The target is a bacterial acyltransferase, and the binder is a nanobody, numbered sequentially along its chain.

Target sequence: MYYSKDELNEMGIKFGRNVQIHRSVLFFGNNIQIGSDVRIDCYSVITSNEPIVLGNNIHIGAGVHIFGTGGVEINSFCNLSSRCSIFTTSDDYSEGYLTNPTIPDAFKKVSIAPVKLEKQVIVGCGSVIMPGVTLGMGAAVGALSFVNTDIPEFTIVAGTPTRKIGKRNQNRLLEMEEKFNLQKKNQLD

Starting nanobody: QVQLQESGGGLVQAGGSLRLSCAASGRTSSIGAMGWFRQAPGKEREFVAAIRFIGNKTYDADSVKGRFAISRDNAKNTVYLQMNSLKPEDTAVYYCAASKSINRLSEEDSYDYWGQGTQVTVSS

All structures and outcomes here are computed rather than measured, and real binding may differ.

Can you tell me whether the nanobody substitutions S30Y, K100V and N103M improve or worsen predicted binding? They worsen it sharply. At the start, S30 in CDR1 hydrogen-bonds to target T134 and D150. In CDR3, K100 only grazes the surface, while N103 bonds to the target's backbone at V110 and I112. The variant cannot be placed reliably, perhaps because it loses small polar anchors, so the starting design remains the template, our best so far.

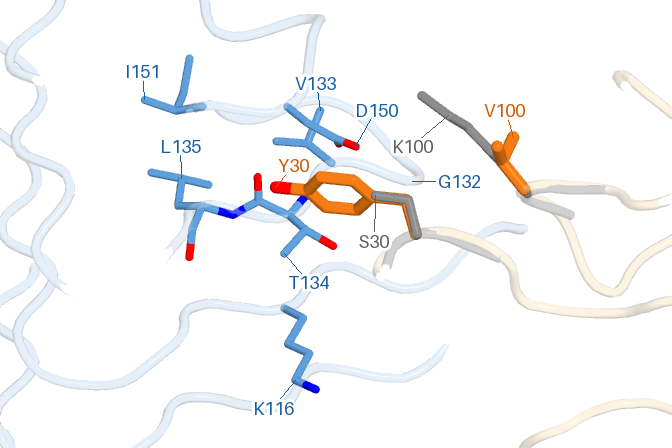
S30Y and K100V overlaid on the starting pose near target T134 and D150, with old side chains gray, new ones orange and target residues blue. Here and below, any dashes link polar atoms that lie close in one sampled model; the text counts only contacts that most of the models share.

If you tried I54L, K100R and S101L, what would you anticipate? A predicted improvement. R100 forms a salt bridge with target D150 and a hydrogen bond to the G132 backbone, plausibly thanks to arginine's reach and broad charged tip. L101 rests against target S111, which serine hardly reached, and in CDR2, L54 trades target P114 for E50 while keeping P51. All three enter the template, sharing the credit.

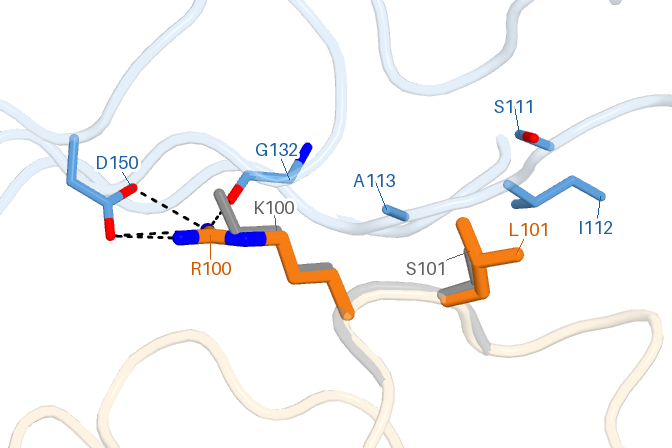
K100R and S101L beside target S111, G132 and D150.

Is the CDR3 combination I102H, N103V and R104L a gain-of-affinity change? No, predicted affinity plunges, and no dependable pose emerges. In the template, I102 nestles against target E50, G70 and I112 and pairs backbones with I112, while R104 bonds to target V110 and S111. Histidine may fit poorly, and valine and leucine lack side-chain hydrogen bonding. The template stays.

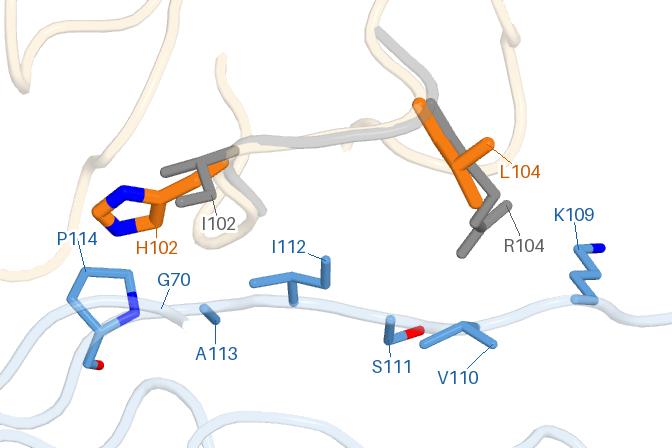
R104L and I102H overlaid on the template's pose near target G70, K109 and I112.

Can you say whether S29R, N103K and R104I affect binding? They seem to: modelled binding weakens greatly, and the placement becomes uncertain. S29 in CDR1 only brushes target T134. Isoleucine removes the like-charge pairing of R104 with target K109, but lysine probably cannot copy the backbone bonds of N103's amide. None is kept.

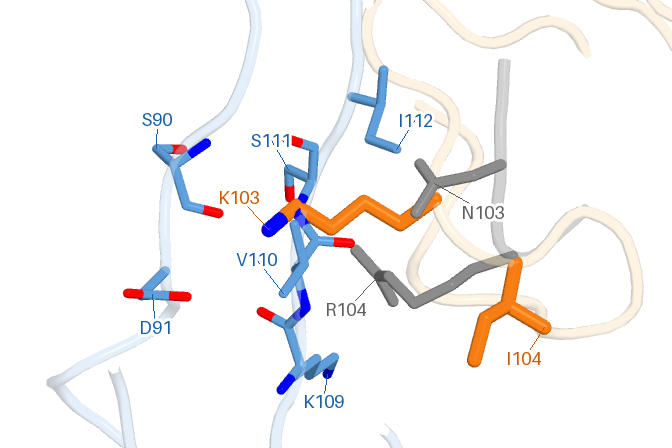
N103K and R104I overlaid on the template's pose along target K109 to I112.

Do R52I, D109E and S110I render the binder less effective? No, it is predicted to be more effective. Binder R52 in CDR2 and D109 in CDR3 lose their salt bridges to target E50 and K109, and none of the new residues makes lasting contact. L54 leaves target E50 for G71 and E73, which might help, though the contacts don't fully explain the gain. All three join the template.

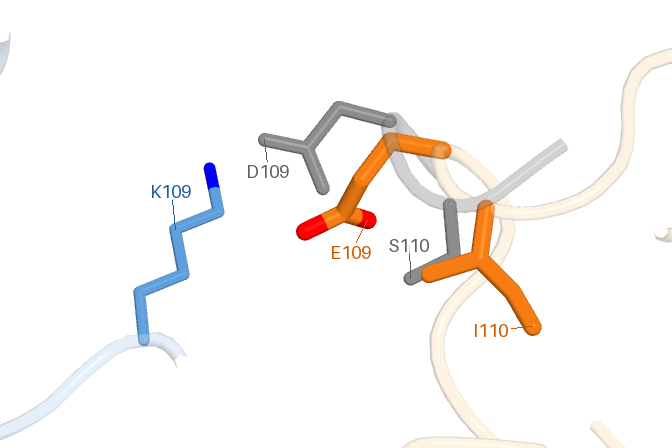
Binder D109E and S110I near target K109.

Before I put R100E, L101I and R104Y on the order sheet, do they hurt predicted binding? Yes, badly, leaving no trustworthy pose. Glutamate replaces R100's salt bridge with a likely repulsion from target D150, although the changes facing target S111 and K109 could also contribute. The template holds.

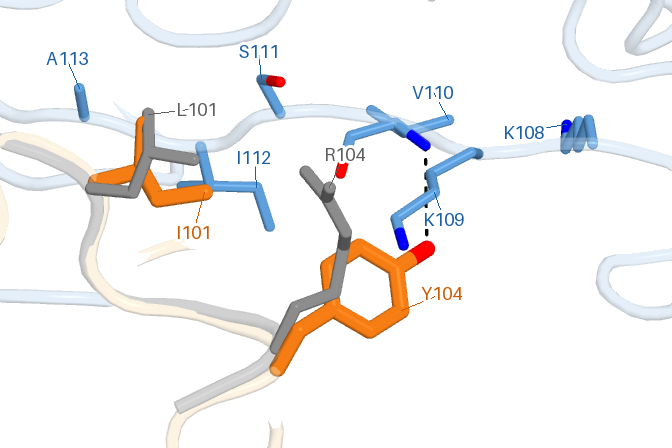
R104Y and L101I near target K109 and S111.

Would S29I, S30I and G32L in CDR1 improve or worsen binding? They are expected to worsen it greatly, and the model settles on no pose. Isoleucine cannot make S30's bonds to target T134 and D150, and leucine adds bulk where G32 skims target P114. This polar patch probably suits greasy side chains poorly, and we keep none.

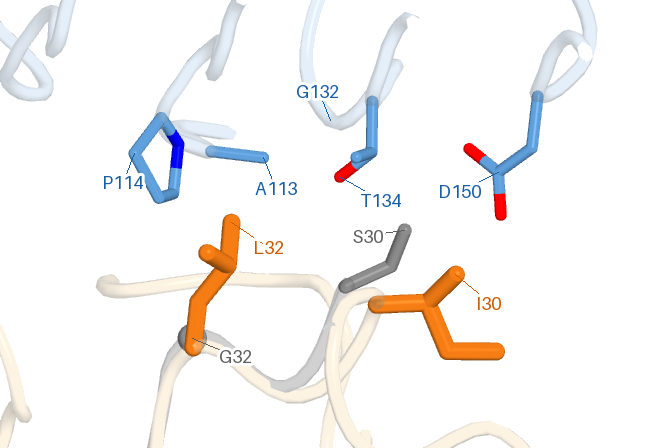
S30I and G32L overlaid on the template's pose near target P114, T134 and D150.

What would you anticipate from S29N, S30N and L101F? A steep predicted decline. N29 remains peripheral, and F101 adds target A113 to its contact with S111. N30 still bonds to target D150 but loses T134, hinting that polarity alone cannot replace serine's fit. The template is unchanged.

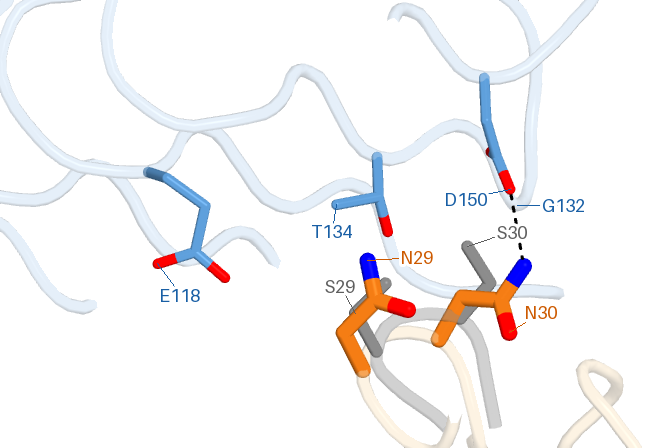
S30N and S29N near target T134 and D150.

Do L101Y, I102L and R104V bring a gain of affinity? No, computed affinity falls far, with no reliable placement. Leucine branches differently from I102 and may sit poorly among target G70, I112 and P114. However, tyrosine also adds bulk by target S111, and valine shortens the reach toward K109, so the cause is unresolved. All are dropped.

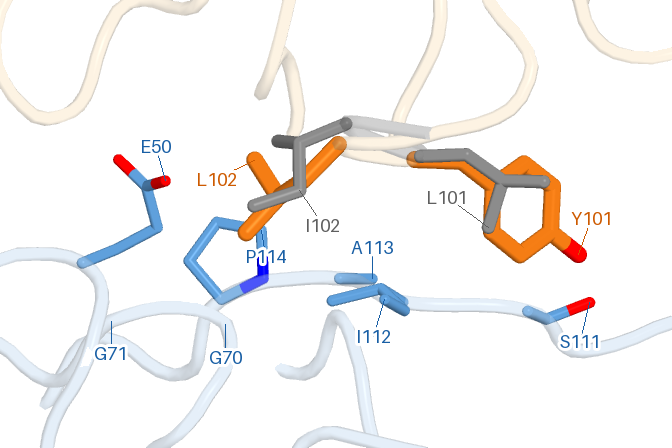
I102L and L101Y overlaid on the template's pose near target G70, S111, I112 and P114.

Do S30G, R100Y and N103R affect how the binder binds? Apparently so: predicted binding is much weaker and the pose uncertain. The hydroxyl and positive charge that engage target D150 both disappear, as does the amide facing the V110 and I112 backbone. Any of these losses could matter, and the template stands.

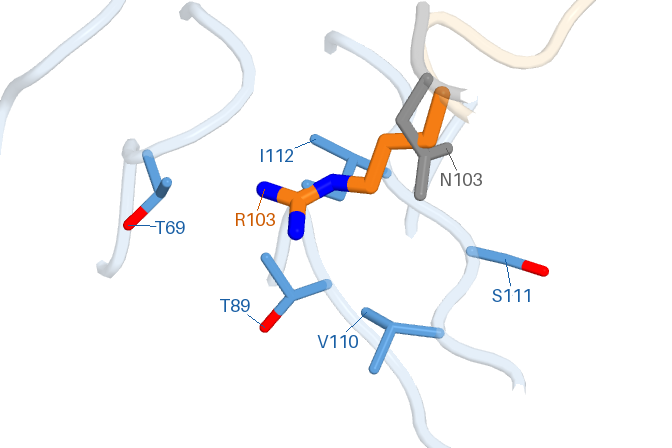
N103R overlaid on the template's pose beside target V110 and I112.

Do L54D, R100W and R104I make the binder less effective? Yes, far less in the model, which cannot place it securely. Aspartate puts a negative charge where L54 lies against target E73, and tryptophan cannot form a salt bridge with target D150. Both look unfavorable, so R104I is hard to judge. Nothing carries forward.

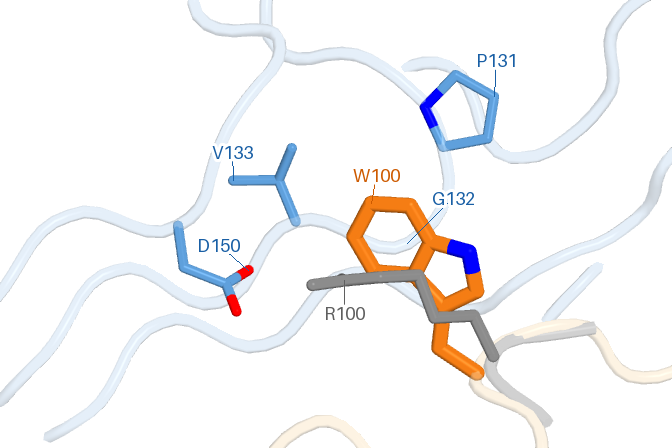
R100W overlaid on the template's pose near target G132 and D150.

Before I order L54I, R100E and L101S, will they hurt binding? Yes, it is predicted to suffer heavily, with no convincing pose. Positions 54 and 101 revert to their starting residues, which once allowed a pose, so suspicion falls mainly on glutamate facing target D150. We retain the template.

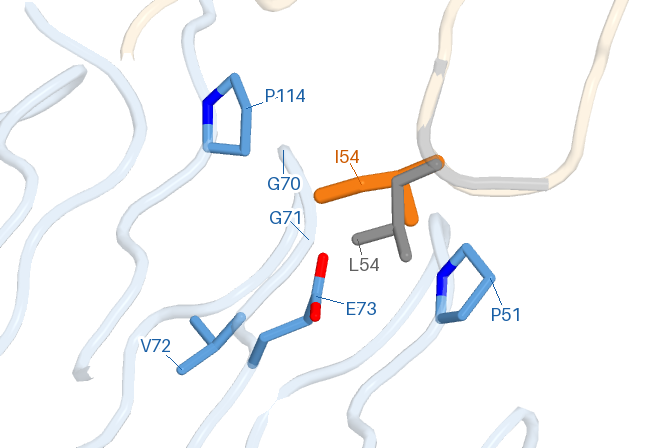
L54I overlaid on the template's pose near target P51, G71 and E73.

Can you tell me whether N56G, S99T and E108P improve or worsen binding? They improve it, according to the prediction. Neither position 56 in CDR2 nor 99 and 108 in CDR3 holds a steady target contact, before or after, but binder R104 regains a hydrogen bond to target S111. Glycine permits tight turns and proline stiffens loops, so the benefit may come through loop shape. All three enter the template.

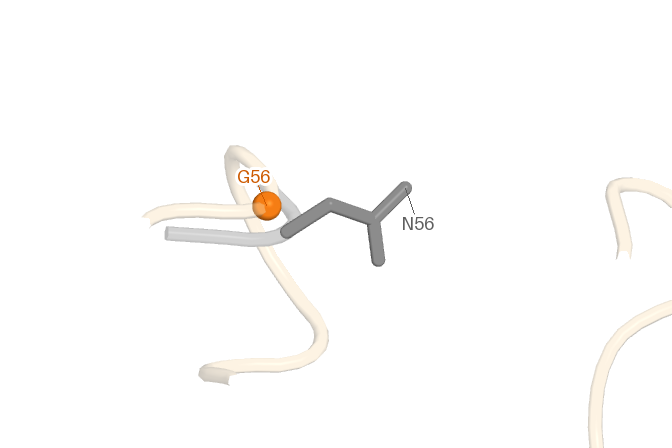
N56G, with no target residue close enough to be drawn.

If you tried L54W, R100K and L101N, what would you expect? A large predicted decline. W54 adds contact with target V53 and a bond to the P51 backbone, and N101 bonds to target S111. Yet K100 keeps the target D150 salt bridge without the G132 bond, and binder S30 loses both T134 and D150. The local gains seem not to cover those losses, and the template stays.

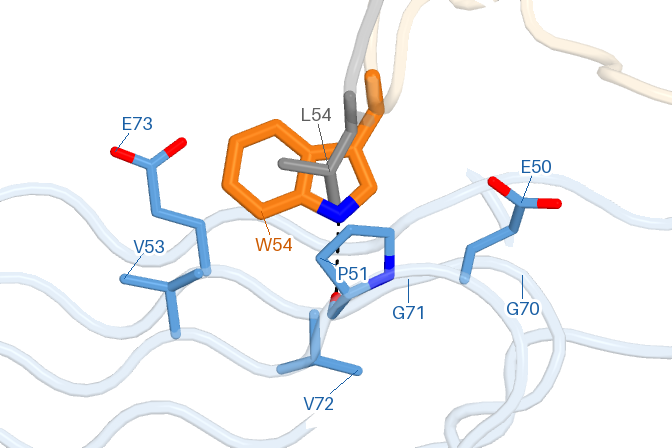
L54W against target P51, V53, G71 and E73.

Is L54G with R100P and L101I a gain-of-affinity combination? No, modelled affinity drops steeply, and no firm pose remains. Glycine removes the side chain covering target P51, G71 and E73, while proline gives up the links to target G132 and D150 and may distort CDR3. None is adopted.

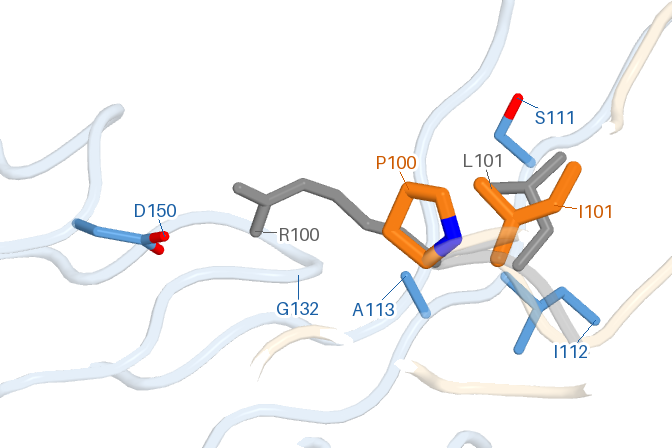
R100P and L101I overlaid on the template's pose near target S111, G132 and D150.

Would S29T, L54Y and I102V affect binding? It seems so: computed binding weakens markedly. T29 stays at the fringe, and Y54 loses target E73. The shorter V102 keeps its backbone bond to target I112 but no longer reaches E50 or G70, and binder S30 loses target T134. A looser fit is the likely cost, so the template remains.

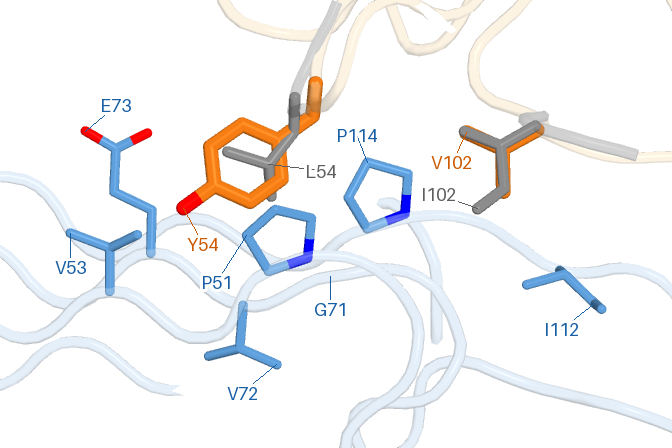
L54Y and I102V near target P51, G71, I112 and P114.

Do S30R, L54T and N103T render the binder less effective? Yes, much less by prediction, and its position is unresolved. Arginine could pair with target D150 but may be too large for S30's spot. Threonine offers less nonpolar surface than L54 and may fall short of the target backbone that N103 reaches. We keep none.

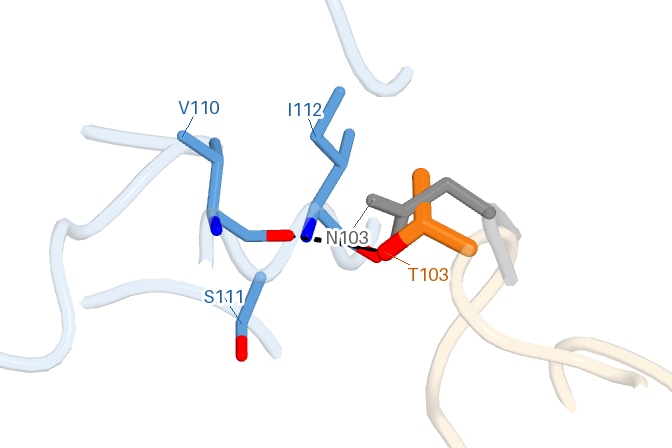
N103T overlaid on the template's pose beside target V110, S111 and I112.

Before L54F, I102V and R104Y go on the order sheet, do they hurt binding? Yes, predicted binding suffers greatly. F54 spreads onto target V53 and V72, and Y104 trades the target S111 bond for one to the V110 backbone, without repelling K109. But V102 again loses target E50 and G70, and binder S30 loses both its partners. Every aromatic tried at 54 accompanies lost S30 bonding, suggesting that a ring shifts the nanobody. The template stays.

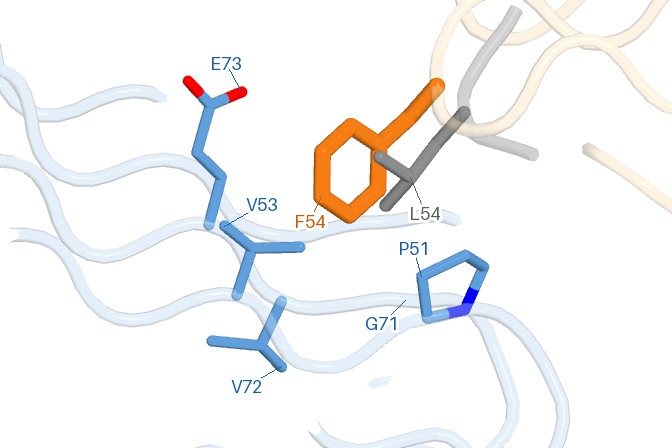
L54F against target P51, V53, V72 and E73.

The best design overall is the template from round 13, predicted to bind far better than the start and with a confidently modelled interface. It carries R52I, I54L, N56G, S99T, K100R, S101L, E108P, D109E and S110I.

Final nanobody: QVQLQESGGGLVQAGGSLRLSCAASGRTSSIGAMGWFRQAPGKEREFVAAIIFLGGKTYDADSVKGRFAISRDNAKNTVYLQMNSLKPEDTAVYYCAATRLINRLSEPEIYDYWGQGTQVTVSS

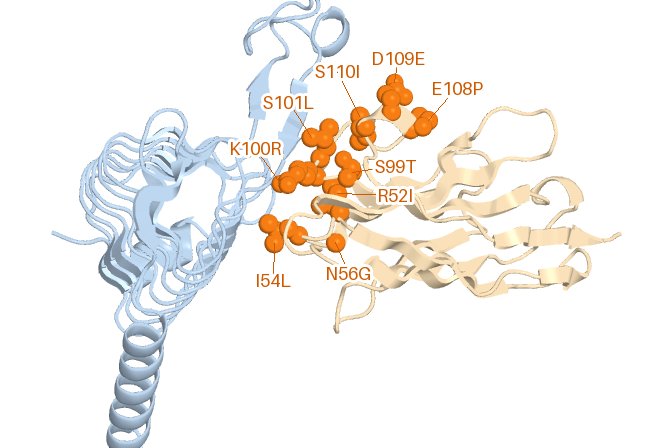
The final complex, with the target pale blue, the binder pale orange and side chains that differ from the start as orange spheres.

The predictions favor a binder whose CDR3 follows the target from K109 to P114: leucine at 101 against S111, isoleucine at 102 packing and pairing backbones with I112, asparagine at 103 bonding to the V110 and I112 backbone, and arginine at 104 reaching S111 despite nearby K109. Around target D150, they favor a small hydroxyl at binder position 30, which also bonds to T134, and arginine at 100, which also bonds to G132. Leucine at 54 suits target P51, G71 and E73.

They disfavor acids at 54 or 100, rings at 54, and replacing S30, I102, N103 or R104, though each lesson is inferred from grouped substitutions. The starting salt bridges to target E50 and K109 appear dispensable, and loop positions away from the target are worth exploring.